# Substitutions in an antibody Fv against a KTSC domain-containing protein

Target, a KTSC domain-containing protein from Enterobacterales: MERYKNLGGTSGVVCYEIAGDAITVEFQDGSAYLYNSMKPGLRAVQQMQQLASTGRGLNSFINTRVRKNYARKLR

Starting Fv, numbered sequentially along each chain: VH: QVQLVQSGAEVKKPGASVKVSCKASGYSFTNSIFHWVRQAPGQGLEWMGTIAANSGGANYAQKFQGRVSMTRDTSTSTVYMELSSLRYEDTAVYYCAREYSRYDDSDDDSQVLRLAYWGQGTLVTVSS VL: QSVLTQPASVSGSPGQSITISCTGTSSDVRRLAYVSWYQQHPGKAPKLMIYEDSKRPSGVSSRFSGSKSGNTASLTISGLQAEDEADYYCFSEFTVSSLVFGGGTKLTVL

Modelled complex:
């Protein structure tokens, strides 16, 4: 997985992995979630991929726009 | 009734490519995620990659990056796996598998079972 | 090679209980991801027996149970029967591109 830059300094996101039209996001508590074209959908995943790569805004986007609409909890 | 019916056995020479098909029925094709898994004779199961039928987006195991391509045809409800630059060690049974998913409106009771339904397997033999 | 380690073989007598272990690497992972278990009879496709560590899909006998403690998942088969003789694989999804089977365990019923 790739380390999240955390440019805002307060994100609970630690690392992520982008592949195709999906993303895995891992948080400070060790939980991880899969987001894909089924949940939350392609547009949201593309935005998450951009925010992850930028290193700012990913956790806020998840908390406000995606919420519980993940495809699967991994751990 | 969910069914996955794969194309027949193939014999290929080293350096060739093979394309295996998997025709799905009994569930909405575009609401499905498919996996490809192979098993060399006498060996264990090896995950190769995933394709989402709604977008055509695919994810590959690192071992197969650059040699594998997964595609789908929504008009025929079929997914494909193509493996290129074949080697003797690519001799295996290739399976397609399909996730079972039931998404609840509340999202808290959703069930997603990885690799819930399997095709019958396709033997690919790489031989001179 | 595999992130998930299983014993190569286990054996038991009819009526006994047996346990098959599945241990993940602990180097970079503080906890093992959710584990599924698959049964495979010779010449057949695998069948899902357990998902999310301990849940059984519809149609799977309650003789099959799963658990996880620390970095080790376990499949337990109680009331062992001849038809339980098969290969068993644990499976886990660590990331979108890291889905891993264990090496497999051959169960022999003596």
């Amino acid at each position: 997985m790739e380390r999240y830059k955390n440019l805002g300094g307060t994100s609970g996101v630690v690392c992520y992995e982008i592949a195709g039209d999906a993303i895995t996001v891992e948080f400070q508590d060790g939980s991880a979630y899969l987001y894909n074209s089924m949940k939350p959908g392609l547009r949201a995943v593309q935005q998450m991929q951009q925010l992850a790569s930028t290193g700012r805004g990913l956790n806020s986007f998840i908390n406000t726009r995606v919420r519980k609409n993940y495809a699967r909890k991994l751990r | 009734q969910v069914q996955l019916v794969q194309s027949g056995a193939e014999v290929k020479k080293p350096g060739a490519s093979v394309k295996v098909s998997c025709k799905a029925s009994g569930y909405s094709f575009t609401n499905s995620i498919f996996h490809w898994v192979r098993q060399a004779p006498g060996q264990g199961l090896e995950w190769m990659g995933t394709i989402a039928a709604n977008s055509g987006g695919a994810n590959y195991a690192q071992k197969f990056q650059g040699r594998v391509s997964m595609t789908r045809d929504t008009s025929t409800s079929t997914v494909y796996m193509e493996l290129s630059s074949l080697r003797y060690e690519d001799t295996a049974v290739y399976y397609c598998a399909r996730e079972y998913s039931r998404y609840d409106d509340s999202d808290d009771d959703s069930q997603v079972l990885r690799l819930a339904y399997w095709g019958q397997g396709t033997l690919v033999t790489v031989s001179s | 090679q595999s992130v998930l380690t299983q014993p190569a073989s286990v054996s038991g007598s009819p009526g006994q209980s047996i346990t098959i272990s599945c241990t993940g690497t602990s180097s970079d992972v503080r906890r093992l991801a959710y584990v599924s278990w698959y049964q495979q009879h010779p010449g057949k496709a695998p069948k899902l027996m357990i998902y999310e560590d301990s849940k059984r899909p519809s149609g799977v006998s309650s003789r099959f149970s799963g658990s996880k403690s620390g970095n080790t998942a376990s499949l337990t088969i109680s009331g062992l029967q001849a038809e339980d003789e098969a290969d068993y694989y644990c499976f886990s999804e660590f990331t979108v591109s890291s889905l891993v089977f264990g090496g497999g365990t051959k169960l022999t019923v003596l």

Every structure and outcome here is a model's prediction, not a laboratory measurement.

## 1. VL E93D and F94N

The first mutant changed E to D at position 93 and F to N at position 94, in VL CDR3. It was predicted to bind less strongly than the reference, the starting design, which was kept. E93 had formed a salt bridge with target R72 and rested against target L74, while the F94 backbone hydrogen-bonded to target R75. The mutant could not be placed reliably. A shorter acid and the loss of an aromatic ring might each have contributed.

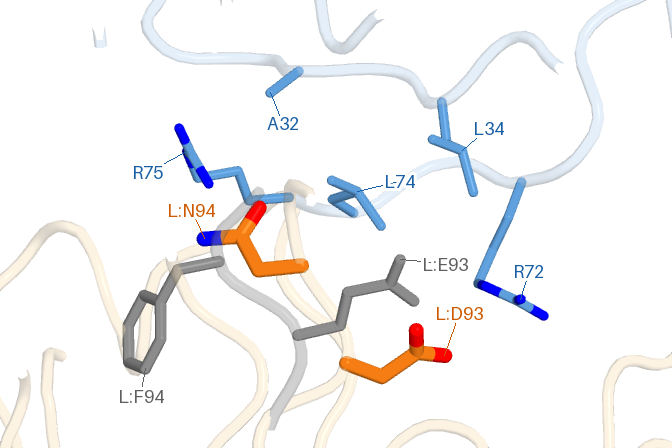
VL E93D and F94N laid onto the reference pose near target R72, L74 and R75, with old side chains gray, new ones orange and target residues blue. In every panel, a dashed line is a polar contact in that particular model; a bond that most other predictions lack is treated as absent in the text.

## 2. VL Y34M

In predicted binding, changing Y to M at position 34, in VL CDR1, put the mutant on par with the reference, which stayed in place. Methionine gave up the packing against target L74 but kept both the contact with target K73 and the backbone-to-backbone hydrogen bond to L74. That bond needs no particular side chain, which may explain the tolerance.

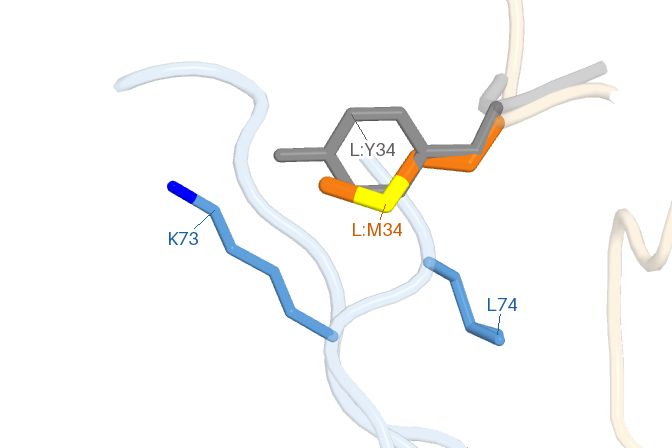
VL Y34M beside target K73 and L74.

## 3. VL R31Q, F94L and T95A

This mutant changed VL R to Q at position 31, F to L at position 94 and T to A at position 95. These substitutions were predicted to leave the Fv binding less tightly, and were dropped. Glutamine removed a positive charge near target K73, but alanine lacked the hydroxyl that T95 had offered to target E17, and had less bulk to set against target M1 and T24. No dependable pose emerged, so the cause remained open.

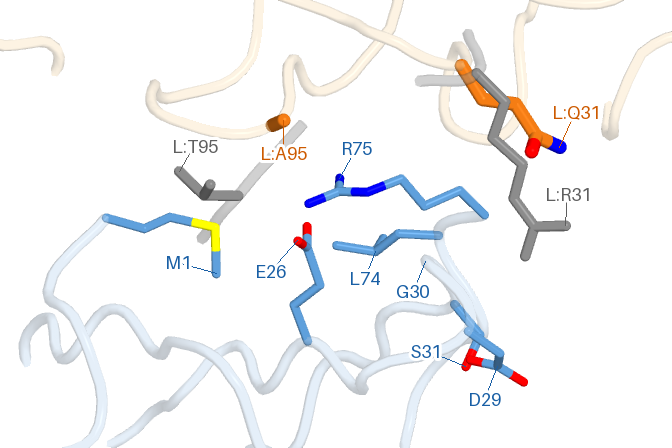
VL T95A and R31Q laid onto the reference pose near target M1, D29 and R75.

## 4. VL E93Q

With E to Q at VL position 93 alone, the modelled complex seemed far more tightly bound, and this mutant became the reference. The salt bridge to target R72 became a hydrogen bond, and the packing against target L74 survived.

The surroundings shifted too. In VH CDR3, L113 replaced V112 and R114 against R72, relieving a close approach of two arginines, and Q111 gained a backbone-to-backbone hydrogen bond with target K73. VL Y34 also reached target R75. A neutral amide of glutamate's length may be easier to bury beside a leucine, and the rearrangement plausibly supplied part of the gain.

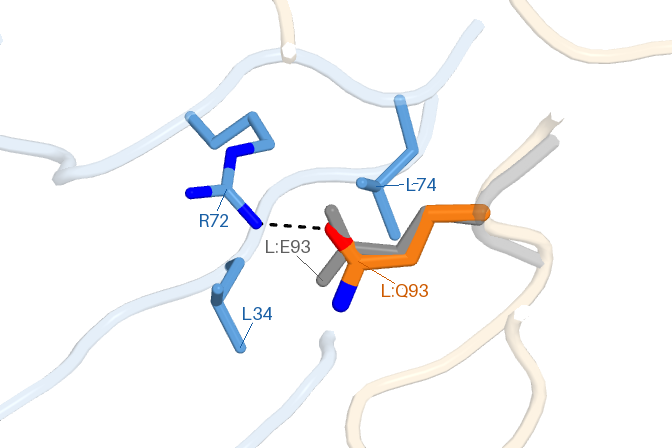
VL E93Q among target L34, R72 and L74.

## 5. VH Y103D and Q111K

Y to D at position 103 and Q to K at position 111, when placed in the reference's VH CDR3, shifted predicted binding favorably, and both were carried forward. K111 kept the glutamine's packing against target Y70 and its backbone bond to target K73, and added hydrogen bonds to the backbone of target K68 and Y70. Lysine's long, charged side chain suits backbone carbonyls, which may have outweighed its proximity to target K39. Neither residue at 103 held a persistent contact at this stage, though the two substitutions were never separated.

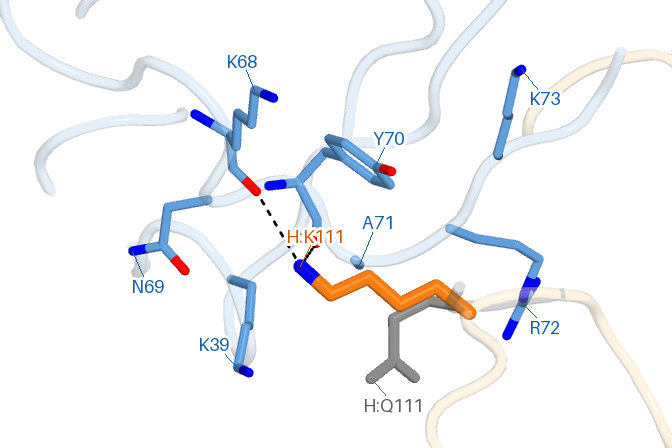
VH Q111K near target K39, K68, Y70 and K73.

## 6. VH D109S and L115I, VL T95S

This mutant carried D to S at position 109 and L to I at position 115 in VH, with T to S at position 95 in VL. It was expected to bind about as well as the reference, and was not adopted. Neither VH position engaged the target consistently, before or after. S95 preserved the hydrogen bond to target E17 and the contact with target M1, and also met target T24. A new salt bridge between VH D105 and target K39 brought no evident net benefit.

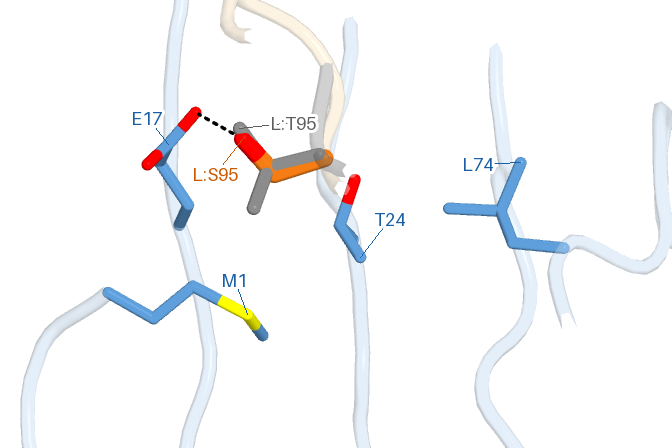
VL T95S near target M1, E17 and T24.

## 7. VH N54L and G57Y

The mutant with N to L at position 54 and G to Y at position 57, in VH CDR2, was predicted to bind less strongly than the reference, and was set aside. N54 had hydrogen-bonded to both the side chain and backbone of target S37, while nestling against S37 and target M38. Leucine kept only the M38 contact. Y57 lay against target G20 and D21, but VH N59 lost its packing with target A19. The added bulk apparently could not make up for these losses.

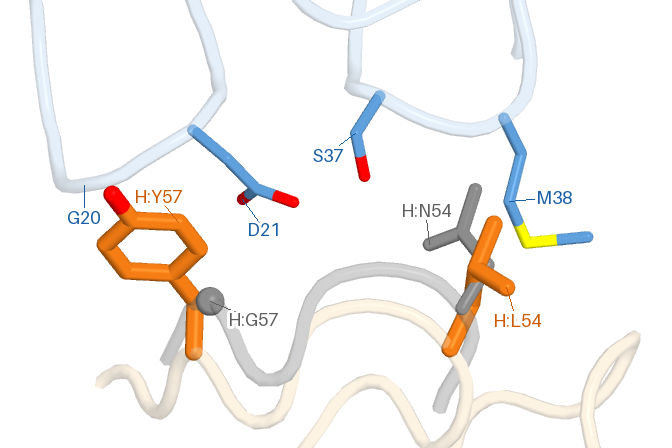
VH N54L and G57Y near target G20, D21, S37 and M38.

## 8. VH N54L and E99Y, VL R31Y

In predicted binding, N to L at VH position 54, E to Y at VH position 99 and R to Y at VL position 31 together made the Fv far inferior to the reference. None was kept. The model found no convincing placement, but all three original residues had made polar contacts: N54 with target S37, E99 through a salt bridge to target R72, and R31 with the backbone of target D29. Losing them together was a plausible cause.

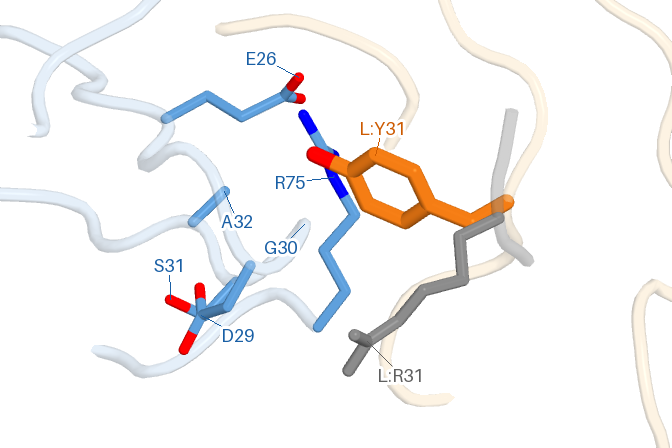
VL R31Y laid onto the reference pose near target D29, G30 and R75.

## 9. VH S55G, VL R31S

Changing S to G at VH position 55 and R to S at VL position 31 was predicted to loosen binding, so the reference stood. Glycine lost the hydrogen bond to target S37, and neighboring VH N54 no longer packed against that serine. S31 lost the arginine's bond to the target D29 backbone and only grazed target R75, against which R31 had rested. Either shortened side chain could have accounted for the decline.

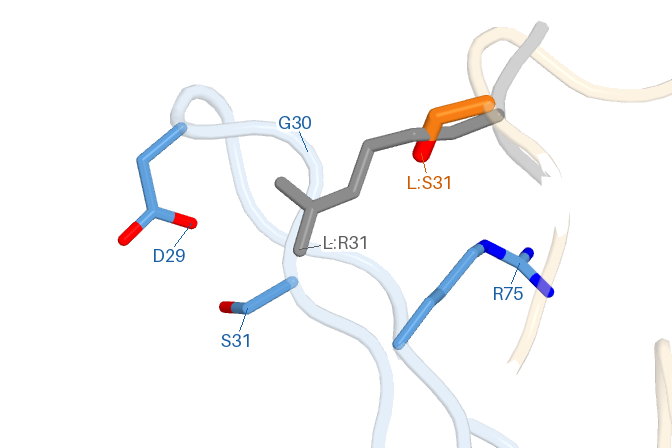
VL R31S near target D29, G30 and R75.

## 10. VH I33K and N54S, VL A33L

With I to K at VH position 33, N to S at VH position 54 and A to L at VL position 33, the modelled complex seemed far more loosely bound, and the mutant was discarded. Its pose was too uncertain to read. VH I33, in CDR1, had offered target M38 a hydrophobic partner, a role poorly suited to lysine, and the N54 amide was gone as well. Leucine might also have crowded target L74 and R75, which VL A33 had only brushed.

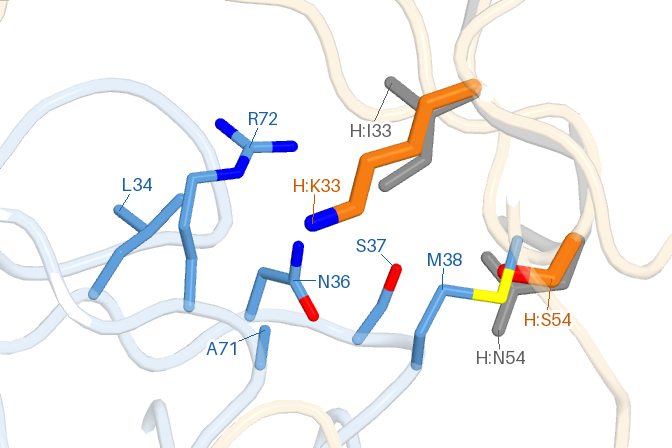
VH I33K and N54S laid onto the reference pose near target S37 and M38.

## 11. VH R102P, VL T95S

R to P at VH position 102 and T to S at VL position 95, when placed in the reference, moved predicted binding in a favorable direction, giving a new reference. S95 again held target E17 and M1 and added target T24. P102 made only glancing contact with target R72, where the arginine had made nothing lasting, so the contacts explained little. Proline may have stiffened CDR3, or losing a positive charge may have helped near a basic surface. T95S had appeared in the neutral mutant 6, which hinted at the proline without isolating it.

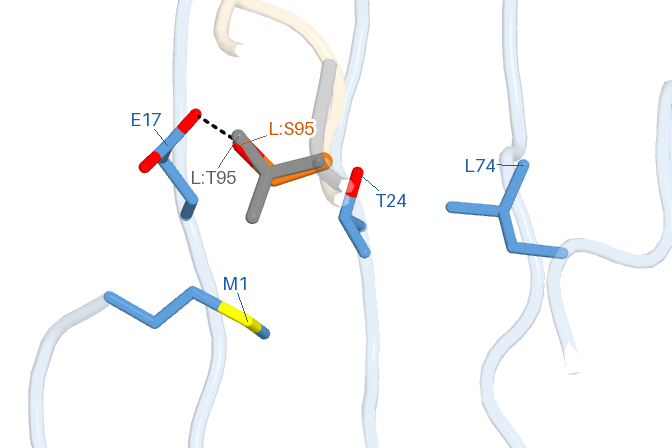
VL T95S with target M1, E17, T24 and L74.

## 12. VH S32T and N54S

The mutant with S to T at VH position 32 and N to S at VH position 54 was expected to bind less avidly than the reference, and was not retained. Position 32 only skimmed target M38 with either side chain. S54 lost the hydrogen bonds to target S37 and kept just a trace of contact with M38. Elsewhere, VH N59 left target A19, and target R72 traded a bond with the VH Y100 backbone for contacts with VH L113 and VL Q93.

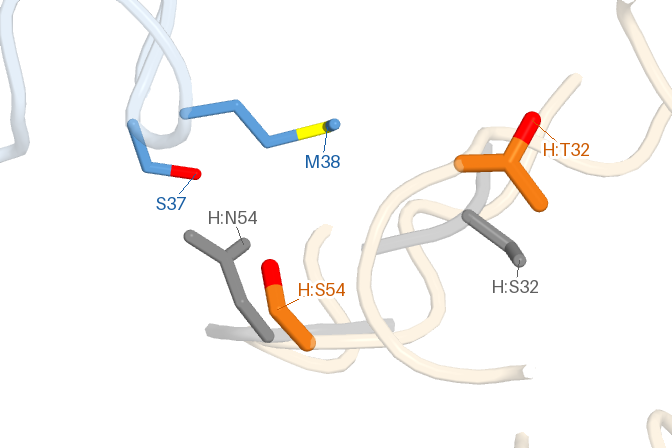
VH N54S and S32T beside target S37 and M38.

## 13. VH N54S

With only N to S at VH position 54, the mutant was predicted to bind far less strongly than the reference, which was kept. Serine lay at the fringe of target S37 and M38 without hydrogen bonding, and target R72 switched partners as before. This isolated the importance of N54. Since serine was polar but short, and leucine similar in size but nonpolar, the site probably needed both reach and hydrogen bonding. The contacts did not clearly explain why the penalty had been milder alongside S32T.

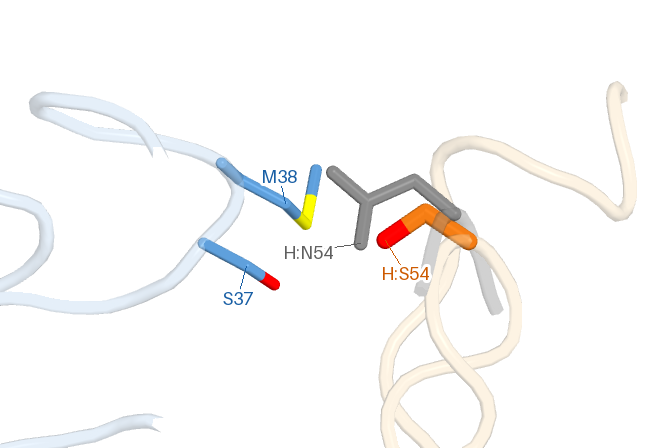
VH N54S beside target S37 and M38.

## 14. VH L113F, VL Y34L and F94V

In predicted binding, L to F at VH position 113, with Y to L at VL position 34 and F to V at VL position 94, made the Fv far inferior to the reference. All three were dropped. F113 pressed more fully on target R72, but VH Y100 lost its backbone bond to that arginine and VH K111 left target A71. L34 and V94 kept their backbone bonds to target L74 and R75, respectively, although L34 no longer covered target K73 or R75. Backbone bonds alone were apparently insufficient, but no single substitution could be blamed.

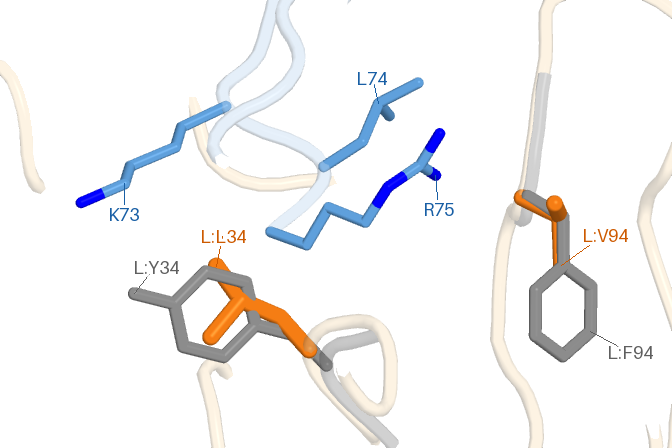
VL Y34L and F94V along target K73, L74 and R75.

## 15. VH N59V, VL F94Y and S98T

This mutant changed N to V at VH position 59, F to Y at VL position 94 and S to T at VL position 98. The combination was predicted to tighten binding, and it became the reference. V59 gave up a hydrogen bond to the target G20 backbone but stayed against target A19, a natural partner for a small hydrophobe. Y94 kept the backbone bond to target R75 and added packing against R75 and target M1. T98, like the serine, scarcely met target E17. The tyrosine's extra contact was an attractive explanation, but went untested alone.

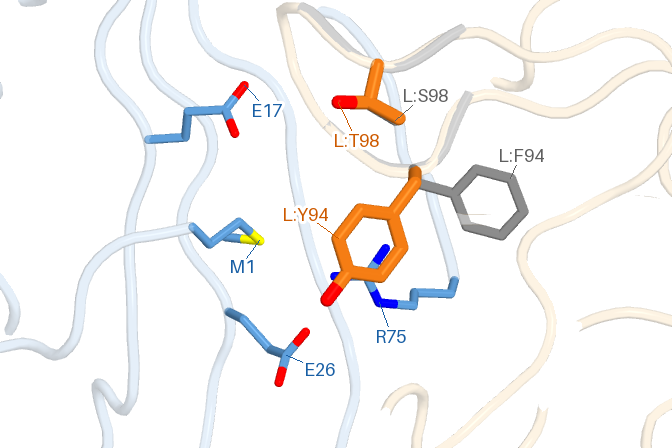
VL F94Y and S98T near target M1, E17 and R75.

## What this target wants from a binder

Mutant 15 was the best design overall, predicted to bind far more strongly than the start, with a confidently modelled interface. It carried VH N59V, R102P, Y103D and Q111K, and VL E93Q, F94Y, T95S and S98T.

Final Fv: VH: QVQLVQSGAEVKKPGASVKVSCKASGYSFTNSIFHWVRQAPGQGLEWMGTIAANSGGAVYAQKFQGRVSMTRDTSTSTVYMELSSLRYEDTAVYYCAREYSPDDDSDDDSKVLRLAYWGQGTLVTVSS VL: QSVLTQPASVSGSPGQSITISCTGTSSDVRRLAYVSWYQQHPGKAPKLMIYEDSKRPSGVSSRFSGSKSGNTASLTISGLQAEDEADYYCFSQYSVSTLVFGGGTKLTVL

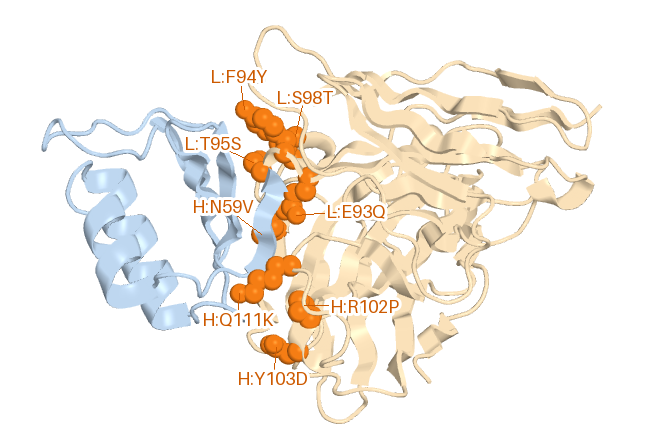
The final complex, with the target pale blue, the Fv pale orange and side chains that differ from the start as orange spheres.

The predictions most clearly favored two amides, each tested by a single substitution: asparagine at VH 54, against target S37 and M38, and glutamine at VL 93, against target L74. Q93 no longer bonded to target R72 in the final model, suggesting that its fit and neutrality mattered more than that bond.

The other preferences rested largely on combined substitutions and modelled contacts. Around N54, they were hydrophobic VH I33 for target M38, the VH S55 hydroxyl for target D21 and S37, and VH V59 for target A19. Along the target's last strand, the predictions favored backbone hydrogen bonds from VH Y100 and K111 and VL Y34 and Y94, supported by long or aromatic side chains. Methionine was also tolerated at VL 34.

In the final model, VH E99 and D103 paired with target R72 and K39, while VL R30 and R31 reached target E26 and the D29 backbone. Target E17 took hydrogen bonds from the small hydroxyl residues VL S95 and S97, with VL V96 between them against target A19 and L34.

Above all, the predictions argued against replacing VH N54. More tentatively, they disfavored a charge at VH 33, losing the acid at VH 99 or the hydroxyl at VH 55 or VL 95, replacing VL R31, and giving up the aromatic ring at VL 94.